A binder for this site on a MORN repeat-containing protein had to match a chemically mixed surface. Its strands and adjoining loops displayed aromatic rings and valines among arginines, lysines and acidic residues, so covering the hydrophobic patches meant accommodating charges of both signs. The starting binder was a nanobody (VHH), numbered here sequentially along its chain. All structures and binding effects below were predicted by computation, and none was measured in a laboratory.

Target sequence: MNHYDPHANYDVNYQGRKVGELRKGRYFEGTWEVGYMDGEVFHYNGKPRGKREHLTLTRDDPPGEWTQFELVLQEAEQA

Starting nanobody: QVQLQESGGGLVQPGGSLRLSCAASGSISSFTAVGWYRQPPGKQREWVATIYIGDYTLYADSVKGRFAISRDNAKNTVYLQMNDLKPEDTAVYYCNAYSSDEESWGQGTQVTVSS

Folding the sequences together gives this model.
Amino acid sequence: MNHYDPHANYDVNYQGRKVGELRKGRYFEGTWEVGYMDGEVFHYNGKPRGKREHLTLTRDDPPGEWTQFELVLQEAEQA
Amino acid sequence: QVQLQESGGGLVQPGGSLRLSCAASGSISSFTAVGWYRQPPGKQREWVATIYIGDYTLYADSVKGRFAISRDNAKNTVYLQMNDLKPEDTAVYYCNAYSSDEESWGQGTQVTVSS
């Protein structure tokens, strides 16, 4: 399902490599919470720094250098 | 597990410069994100700068234009060049490296900016 769920957890990938996690809208790089998703607006260090379209995050920092990341739904832990 | 060691901290006057190093015991090129964080006296740790695989770099607004993060894969080292240092830059600086499920933190290096 390509629908973004703000209550789910996602890997955040850059060029096919995991660079962080989005946990119920809170963005972590390692154990450090450094940002969050507010609807379609991605905040990094307290500032709006990107836009989400479905499961694609395009970061606009520096301005005009659009860098794409992918949100990949984390599977629930299996029993 | 890769170990990280920071170096290059010290005492410097306002307006001065320091270069911090974050040396890895293994290949730094396998990490997808390497960041610098700092903890000022009596305050919470805060983000400073990050370099991603592919050399995409980001900076906190408070250091933008004064600090530059870089990576030397041959030396397995990430650098933070700090210019035009101010008293508010006084902190313990930590590096962090992340690759999939592996994460490492350094032990920190003290930077003190005082007249």
């Amino acid at each position: 399902m390509n629908h973004y769920d703000p209550h789910a957890n996602y890997d955040v990938n850059y060029q096919g490599r995991k660079v962080g996690e989005l946990r119920k809208g809170r963005y972590f790089e390692g154990t450090w919470e450094v940002g969050y998703m507010d609807g379609e607006v991605f905040h990094y260090n307290g500032k709006p720094r990107g836009k989400r379209e479905h499961l694609t995050l395009t970061r606009d920092d520096p301005p005009g250098e659009w860098t794409q990341f992918e949100l990949v739904l984390q599977e629930a832990e299996q029993a | 597990q890769v170990q990280l060691q920071e170096s290059g901290g010290g005492l410097v006057q306002p307006g001065g410069s320091l270069r911090l190093s974050c040396a890895a015991s293994g290949s730094i090129s396998s990490f997808t994100a390497v960041g610098w964080y700092r903890q000022p006296p009596g305050k919470q740790r805060e983000w400073v700068a990050t370099i991603y695989i592919g050399d995409y770099t980001l900076y906190a607004d408070s250091v933008k234009g004064r600090f530059a993060i870089s990576r030397d894969n041959a030396k397995n080292t990430v650098y933070l060049q700090m210019n035009d240092l101010k008293p508010e830059d006084t902190a313990v600086y930590y590096c962090n490296a992340y690759s999939s499920d592996e994460e490492s933190w350094g032990q920190g290096t003290q930077v003190t900016v005082s007249s």

The first trial paired T32S in CDR1 with S99D in CDR3. The binder's Thr32 lay against target Arg17, Lys18 and Val19 and hydrogen-bonded to the Lys18 backbone, while its Ser99 only grazed Arg17. Predicted binding was improved, and this variant became the current lead. Ser32 kept the hydrogen bond and the Val19 contact, and Asp99 still only grazed Arg17. Shedding a methyl group or placing an acid near the arginine could have helped, but the effects were not separated.

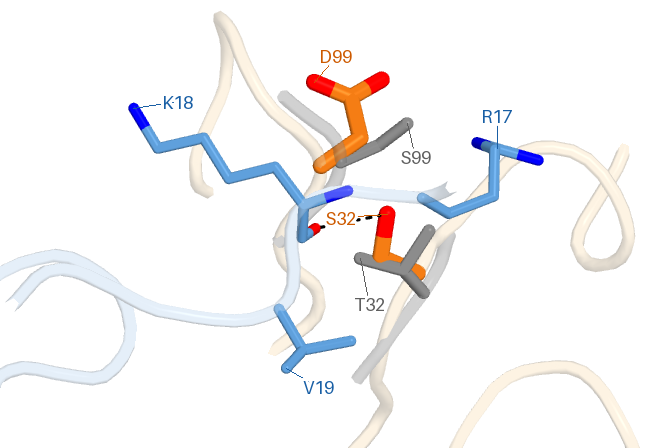
T32S and S99D beside target Arg17, Lys18 and Val19, with old side chains in gray, new ones in orange and target residues in blue. Here and below, any dashes link polar atoms that lie close in one sampled model; the text follows the consensus of the predictions, so the two can differ.

Next came F31L and Y56E. The binder's Phe31 made marginal contact with target Arg17, whereas its Tyr56, in CDR2, rested on target Tyr14, Asp61, Thr67 and Phe69 and hydrogen-bonded to the Asp61 backbone. Predicted binding was sharply reduced, and the variant could not be placed reliably. Exchanging a well-packed ring for a carboxylate near an aspartate was the likelier cause, though F31L may have contributed.

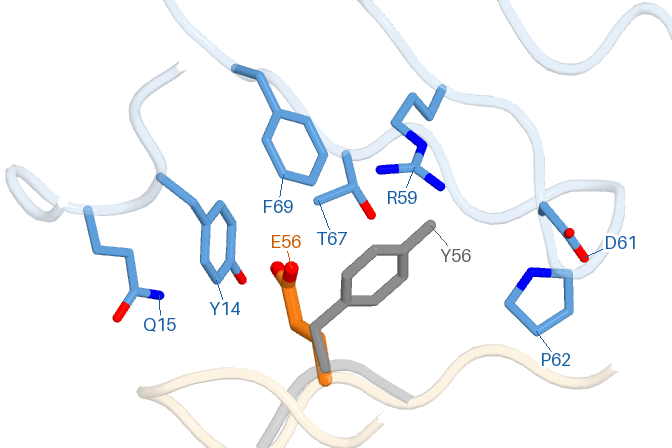
Y56E, overlaid on the earlier design's pose, with target Tyr14, Asp61, Thr67 and Phe69.

G54Q added a side chain in CDR2, where the binder's Gly54 just brushed target Gln15. This alone greatly reduced predicted binding and left the binding mode uncertain. So slight a contact did not explain the loss; the loop may have needed a backbone conformation that glycine adopts more easily than other residues.

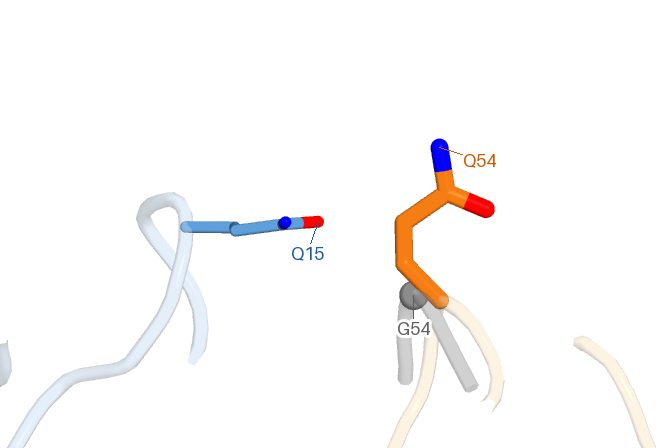
G54Q, overlaid on the earlier design's pose, with target Gln15.

G54T put a shorter, branched side chain at the same binder position beside target Gln15. Predicted binding was again much reduced, with no dependable pose. That two differently shaped residues fared alike suggested a need for glycine's flexibility or small size.

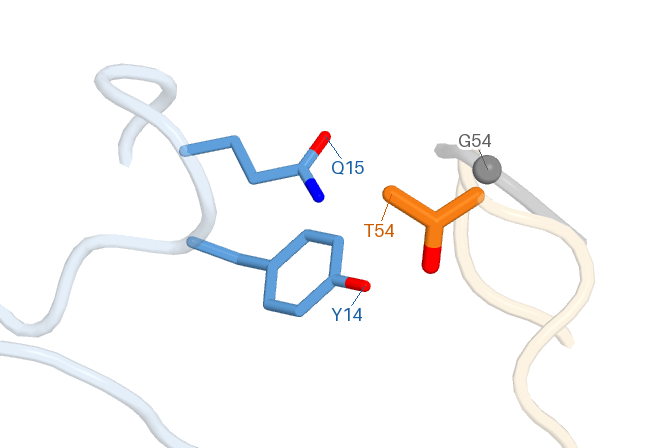
G54T with target Tyr14 and Gln15.

The following trial, S32V, changed the binder serine that touched target Val19 and hydrogen-bonded to the Lys18 backbone. Predicted binding was reduced, and the model did not settle on a pose. Valine is nearly the shape of the original threonine but lacks its hydroxyl, so the lost hydrogen bond was a plausible cause.

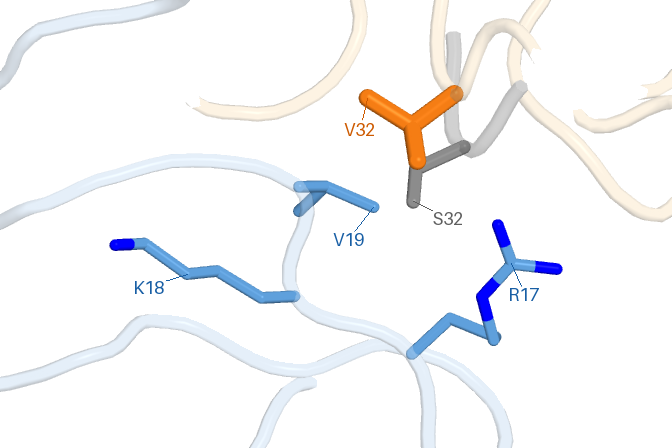
S32V with target Arg17, Lys18 and Val19.

T57Y and S100P were tried together. The binder's Thr57 scarcely reached target Pro62, and its Ser100 lay against target Lys18. The pair reduced predicted binding heavily, leaving no trustworthy placement. Proline might have distorted CDR3, or tyrosine crowded CDR2.

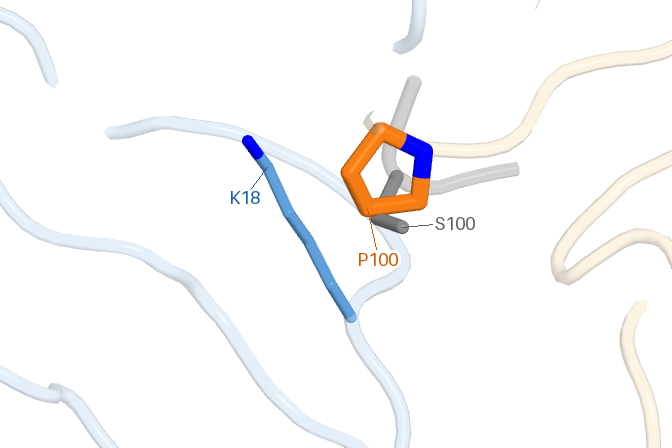
S100P with target Lys18.

Y52W, Y56H and E103V altered both CDR2 and CDR3. The binder's Tyr52 contacted target Tyr14, Val19 and Glu29 and hydrogen-bonded to Glu29 and Arg59, while its Tyr56 covered the patch around target Phe69. Its Glu103 lay on target Gly30 and Thr31, hydrogen-bonding to the latter's side chain and backbone. Predicted binding was strongly reduced, and no clear pose emerged. Every replacement removed a hydrogen-bonding group, so any of them could have been responsible.

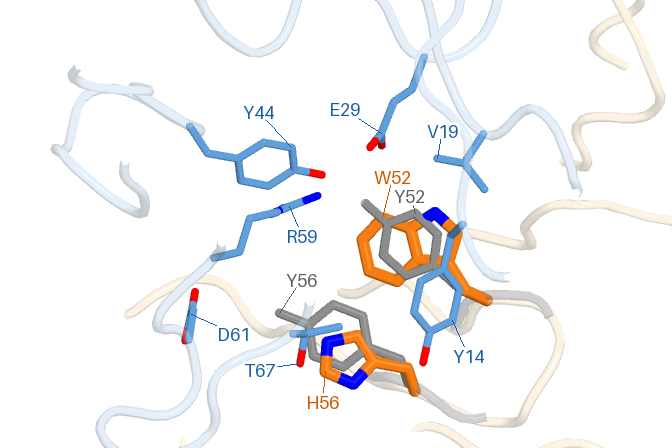
Y56H and Y52W, overlaid on the earlier design's pose, with target Tyr14, Val19, Glu29, Arg59 and Asp61.

With L58E, an acid replaced the CDR2 leucine that rested on target Tyr44 and Asp61. Predicted binding was reduced by a wide margin, and the complex became uncertain. Glutamate probably gave up nonpolar contact with the ring while bringing a like charge toward the target's aspartate.

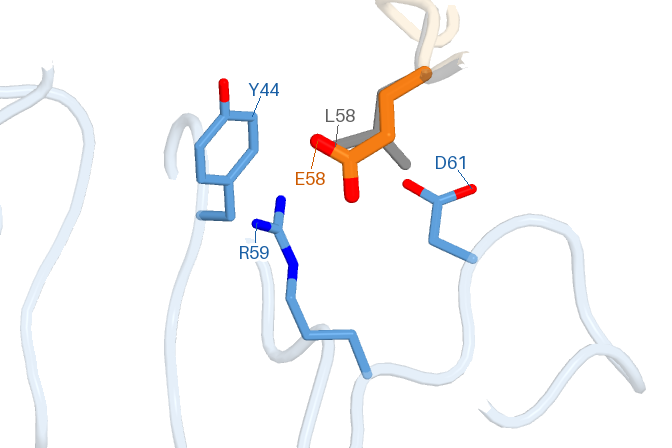
L58E, overlaid on the earlier design's pose, with target Tyr44, Arg59 and Asp61.

L58V shortened that same binder side chain, which faced target Tyr44 and Asp61. Predicted binding was greatly improved, making this the current lead. Val58 kept both partners, and the binder's Tyr52 now also hydrogen-bonded to Tyr44 and packed against target Arg59. A more compact hydrophobic residue may have let CDR2 seat more snugly.

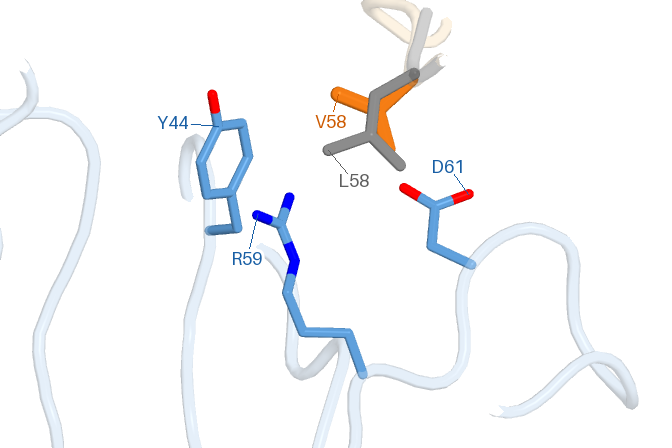
L58V with target Tyr44, Arg59 and Asp61.

S32R and Y52R introduced arginines into the binder. Its Ser32 had bonded to the target's Lys18 backbone, and its Tyr52 to target Glu29, Tyr44 and Arg59. Predicted binding was severely reduced, with no credible pose. Both long cations probably fitted poorly near the target's Lys18 and Arg59, although neither was tested alone.

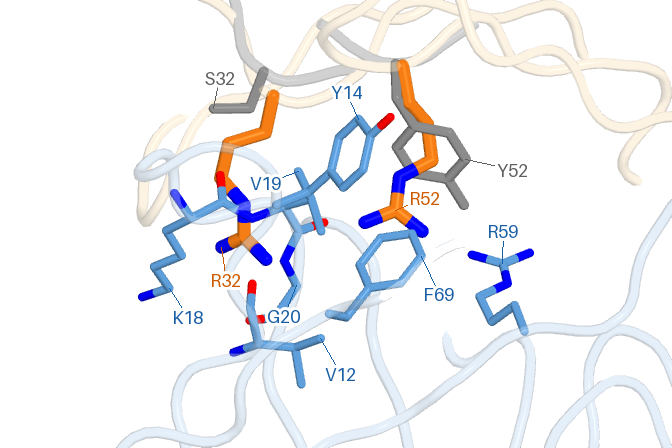
Y52R and S32R, overlaid on the earlier design's pose, with target Tyr14, Lys18, Val19 and Arg59.

S30I and I53W both concerned target Arg17, which the binder's Ser30 hydrogen-bonded through its backbone and its Ile53 packed against. A large reduction in predicted binding followed, and the placement was unresolved. A backbone bond need not depend on the side chain, so crowding by the bulkier residues, perhaps tryptophan especially, seemed the better explanation.

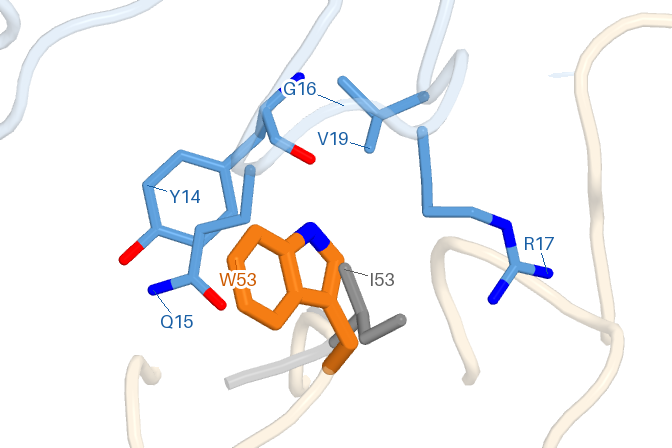
I53W, overlaid on the earlier design's pose, with target Tyr14, Gln15, Arg17 and Val19.

S29R and S32K were both in CDR1, where the binder's Ser29 skimmed target Arg17 and its Ser32 met target Lys18 and Val19. Predicted binding was markedly reduced, and no pose could be trusted. The added positive charge may have been repelled by this basic stretch, and lysine was unlikely to reproduce serine's short hydrogen bond.

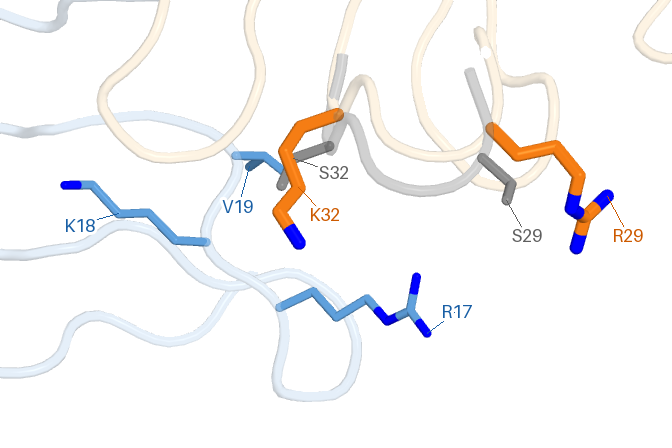
S32K and S29R with target Arg17, Lys18 and Val19.

Another trial combined S29A, V58T and E103D. In the current lead, Ser29 grazed target Arg17, Val58 touched target Tyr44 and Asp61, and Glu103 hydrogen-bonded to the side chain and backbone of target Thr31. Predicted binding was much reduced. Ala29 had no steady contact, Thr58 kept Asp61 but lost Tyr44, and Asp103 stayed on Gly30 and Thr31 without the backbone bond. The binder's Thr50 gained a hydrogen bond to Tyr44, evidently too little to compensate. Added polarity at position 58 and shorter reach at 103 were both plausible costs.

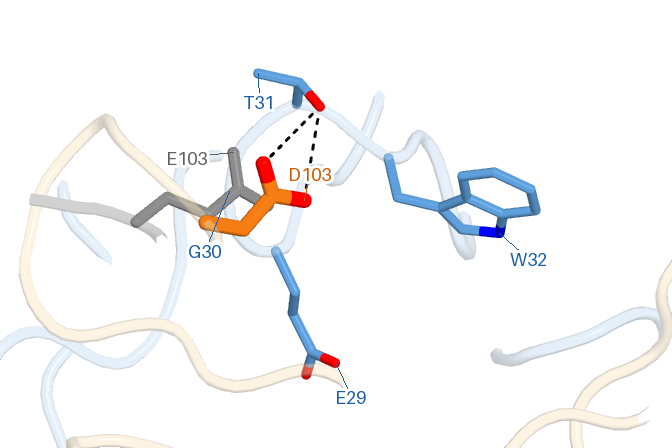
E103D with target Glu29, Gly30, Thr31 and Trp32.

Y52W returned alongside Y98K and S100G. The binder's Tyr52 linked target Glu29, Tyr44 and Arg59, its Tyr98 covered target Val19 and Gly30, and its Ser100 touched target Lys18. Predicted binding was steeply reduced, without a reliable pose. Tryptophan lacks the hydroxyl behind those links, and lysine is a poor substitute for a ring on a nonpolar patch, so either could have mattered.

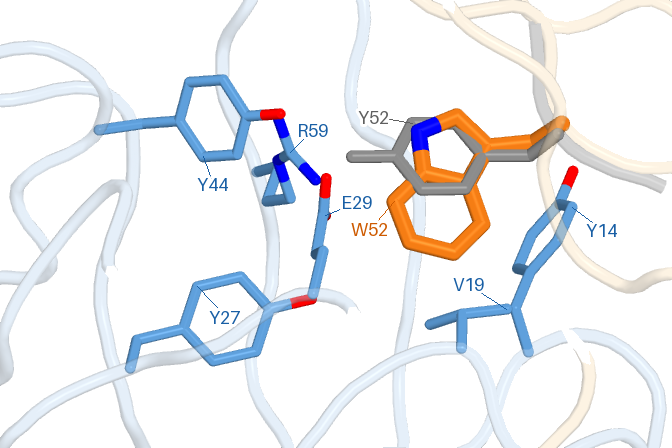
Y52W, overlaid on the earlier design's pose, with target Tyr14, Val19, Glu29, Tyr44 and Arg59.

Y56F and V58D changed nearby CDR2 residues. The binder's Tyr56 lay on target Tyr14, Thr67 and Phe69 and bonded to the target's Asp61 backbone, while its Val58 touched target Tyr44 and Asp61. Here predicted binding was greatly reduced and the pose was indeterminate. Aspartate at 58 echoed the earlier glutamate and might have sufficed, which left the value of the Tyr56 hydroxyl unsettled.

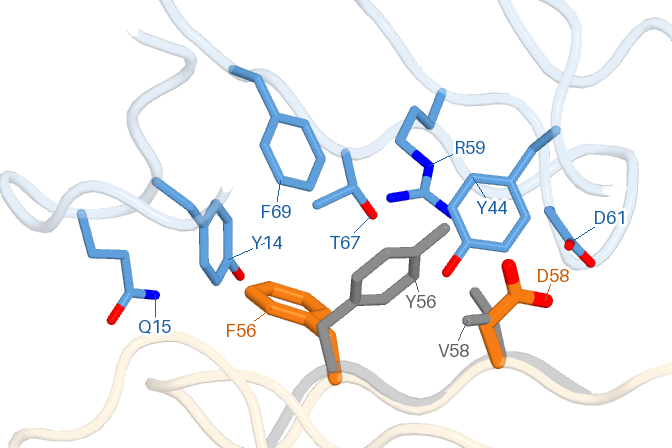
Y56F and V58D, overlaid on the earlier design's pose, with target Tyr14, Tyr44, Asp61, Thr67 and Phe69.

In CDR3, Y98R replaced the ring over target Val19 and Gly30, and D99I replaced an aspartate that by now formed a salt bridge with target Arg17. Together they reduced predicted binding substantially and gave no convincing pose. Beyond losing those contacts, the loop became more positive, which probably suited the target's Arg17 and Lys18 poorly.

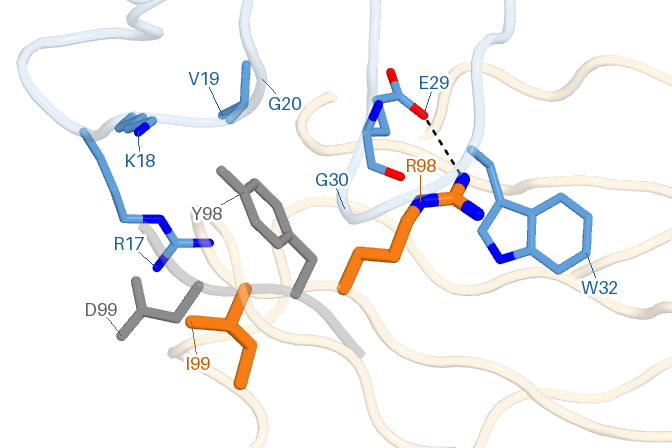
Y98R and D99I with target Arg17, Lys18, Val19 and Gly30.

G54T was then combined with Y56N, changing the binder's glycine near target Gln15 and its tyrosine on target Tyr14, Thr67 and Phe69. Predicted binding was sharply reduced, and the binding mode was unclear. G54T had done as much alone in an earlier lead, so little could be inferred about asparagine.

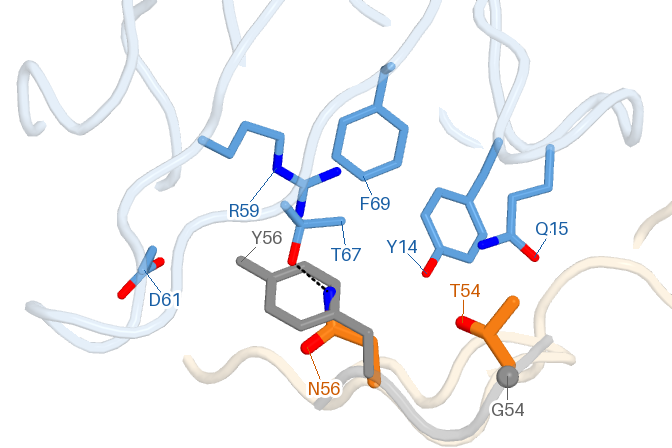
Y56N and G54T with target Tyr14, Gln15, Asp61, Thr67 and Phe69.

S29G, A33L and S100D came next. The binder's Ser29 grazed target Arg17, its Ala33 had no lasting contact, and its Ser100 lay on target Lys18. Predicted binding was improved, and the variant took over as the current lead. Leu33 reached target Val19 and Glu29, Gly29 made no steady contact, and Asp100 only brushed Lys18. The binder's Asp101 regained a salt bridge to Lys18 seen in the starting design, though it sat near the like charge of target Glu21. Extra packing and a more acidic CDR3 were both reasonable explanations, and neither was isolated.

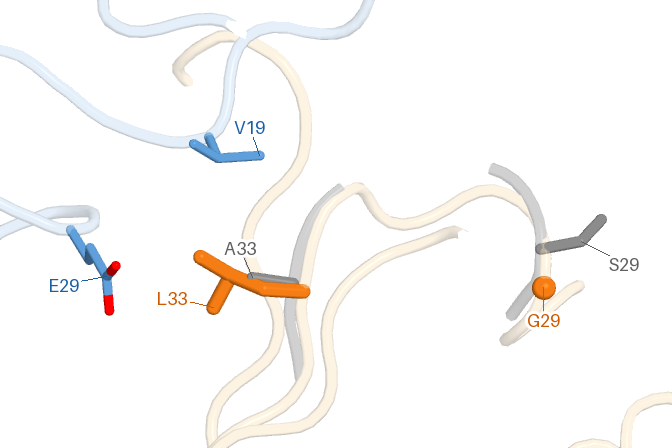
A33L and S29G with target Val19 and Glu29.

L33K, Y52N and D99Y were made together. The binder's Leu33 touched target Val19 and Glu29, and its Asp99 paired with target Arg17. Its Tyr52 hydrogen-bonded to target Glu29, Tyr44 and Arg59, and now reached Phe69 as well. Predicted binding was heavily reduced, with no secure pose. Hydrophobic packing, a hydrogen-bond network and a salt bridge were probably all disturbed at once.

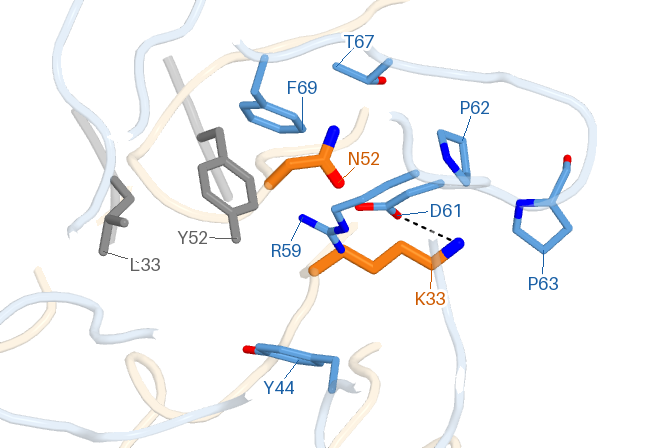
Y52N and L33K with target Tyr44, Arg59, Asp61, Thr67 and Phe69.

The best design overall carried S29G, T32S, A33L, L58V, S99D and S100D. Its predicted binding was greatly improved over the start, and its interface was modelled with confidence.

Final nanobody: QVQLQESGGGLVQPGGSLRLSCAASGSIGSFSLVGWYRQPPGKQREWVATIYIGDYTVYADSVKGRFAISRDNAKNTVYLQMNDLKPEDTAVYYCNAYDDDEESWGQGTQVTVSS

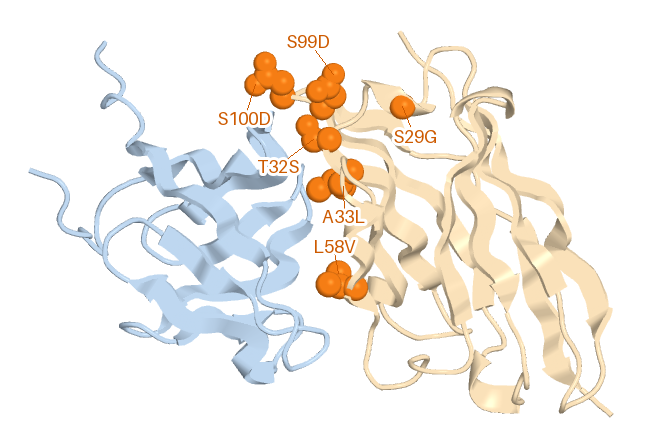
The final complex, with the target in pale blue, the binder in pale orange and side chains that differ from the start as orange spheres.

The predictions favored a closely fitted CDR2. The clearest gain came from a compact, nonpolar Val58 against target Tyr44 and Asp61, and Gly54 tolerated neither substitute tried. The binder's Tyr52 tied together target Glu29, Tyr44 and Arg59, and its Tyr56 covered target Tyr14, Thr67 and Phe69. Every variant lacking either tyrosine fared poorly, though always with other replacements present.

Along the target's Arg17 to Val19 strand, the favored binder offered a small hydroxyl residue at 32, hydrophobic cover from Leu33, Ile53 and Tyr98, and salt bridges from Asp99 and Asp101. Its Glu103 was long enough to reach the backbone of target Thr31. The framework contacts were never varied: binder Tyr37 and Arg45 met target Trp32, binder Trp47 met target Tyr44 and Asn45, and binder Asp61 paired with target Lys47 and Arg49.

The predictions argued most directly against glutamate at binder position 58, a side chain at 54 and loss of the hydroxyl at 32. On the weaker evidence of combined replacements, they also disfavored added positive charge facing target Arg17 and Lys18, extra bulk at binder positions 30 and 53, and giving up the interface tyrosines.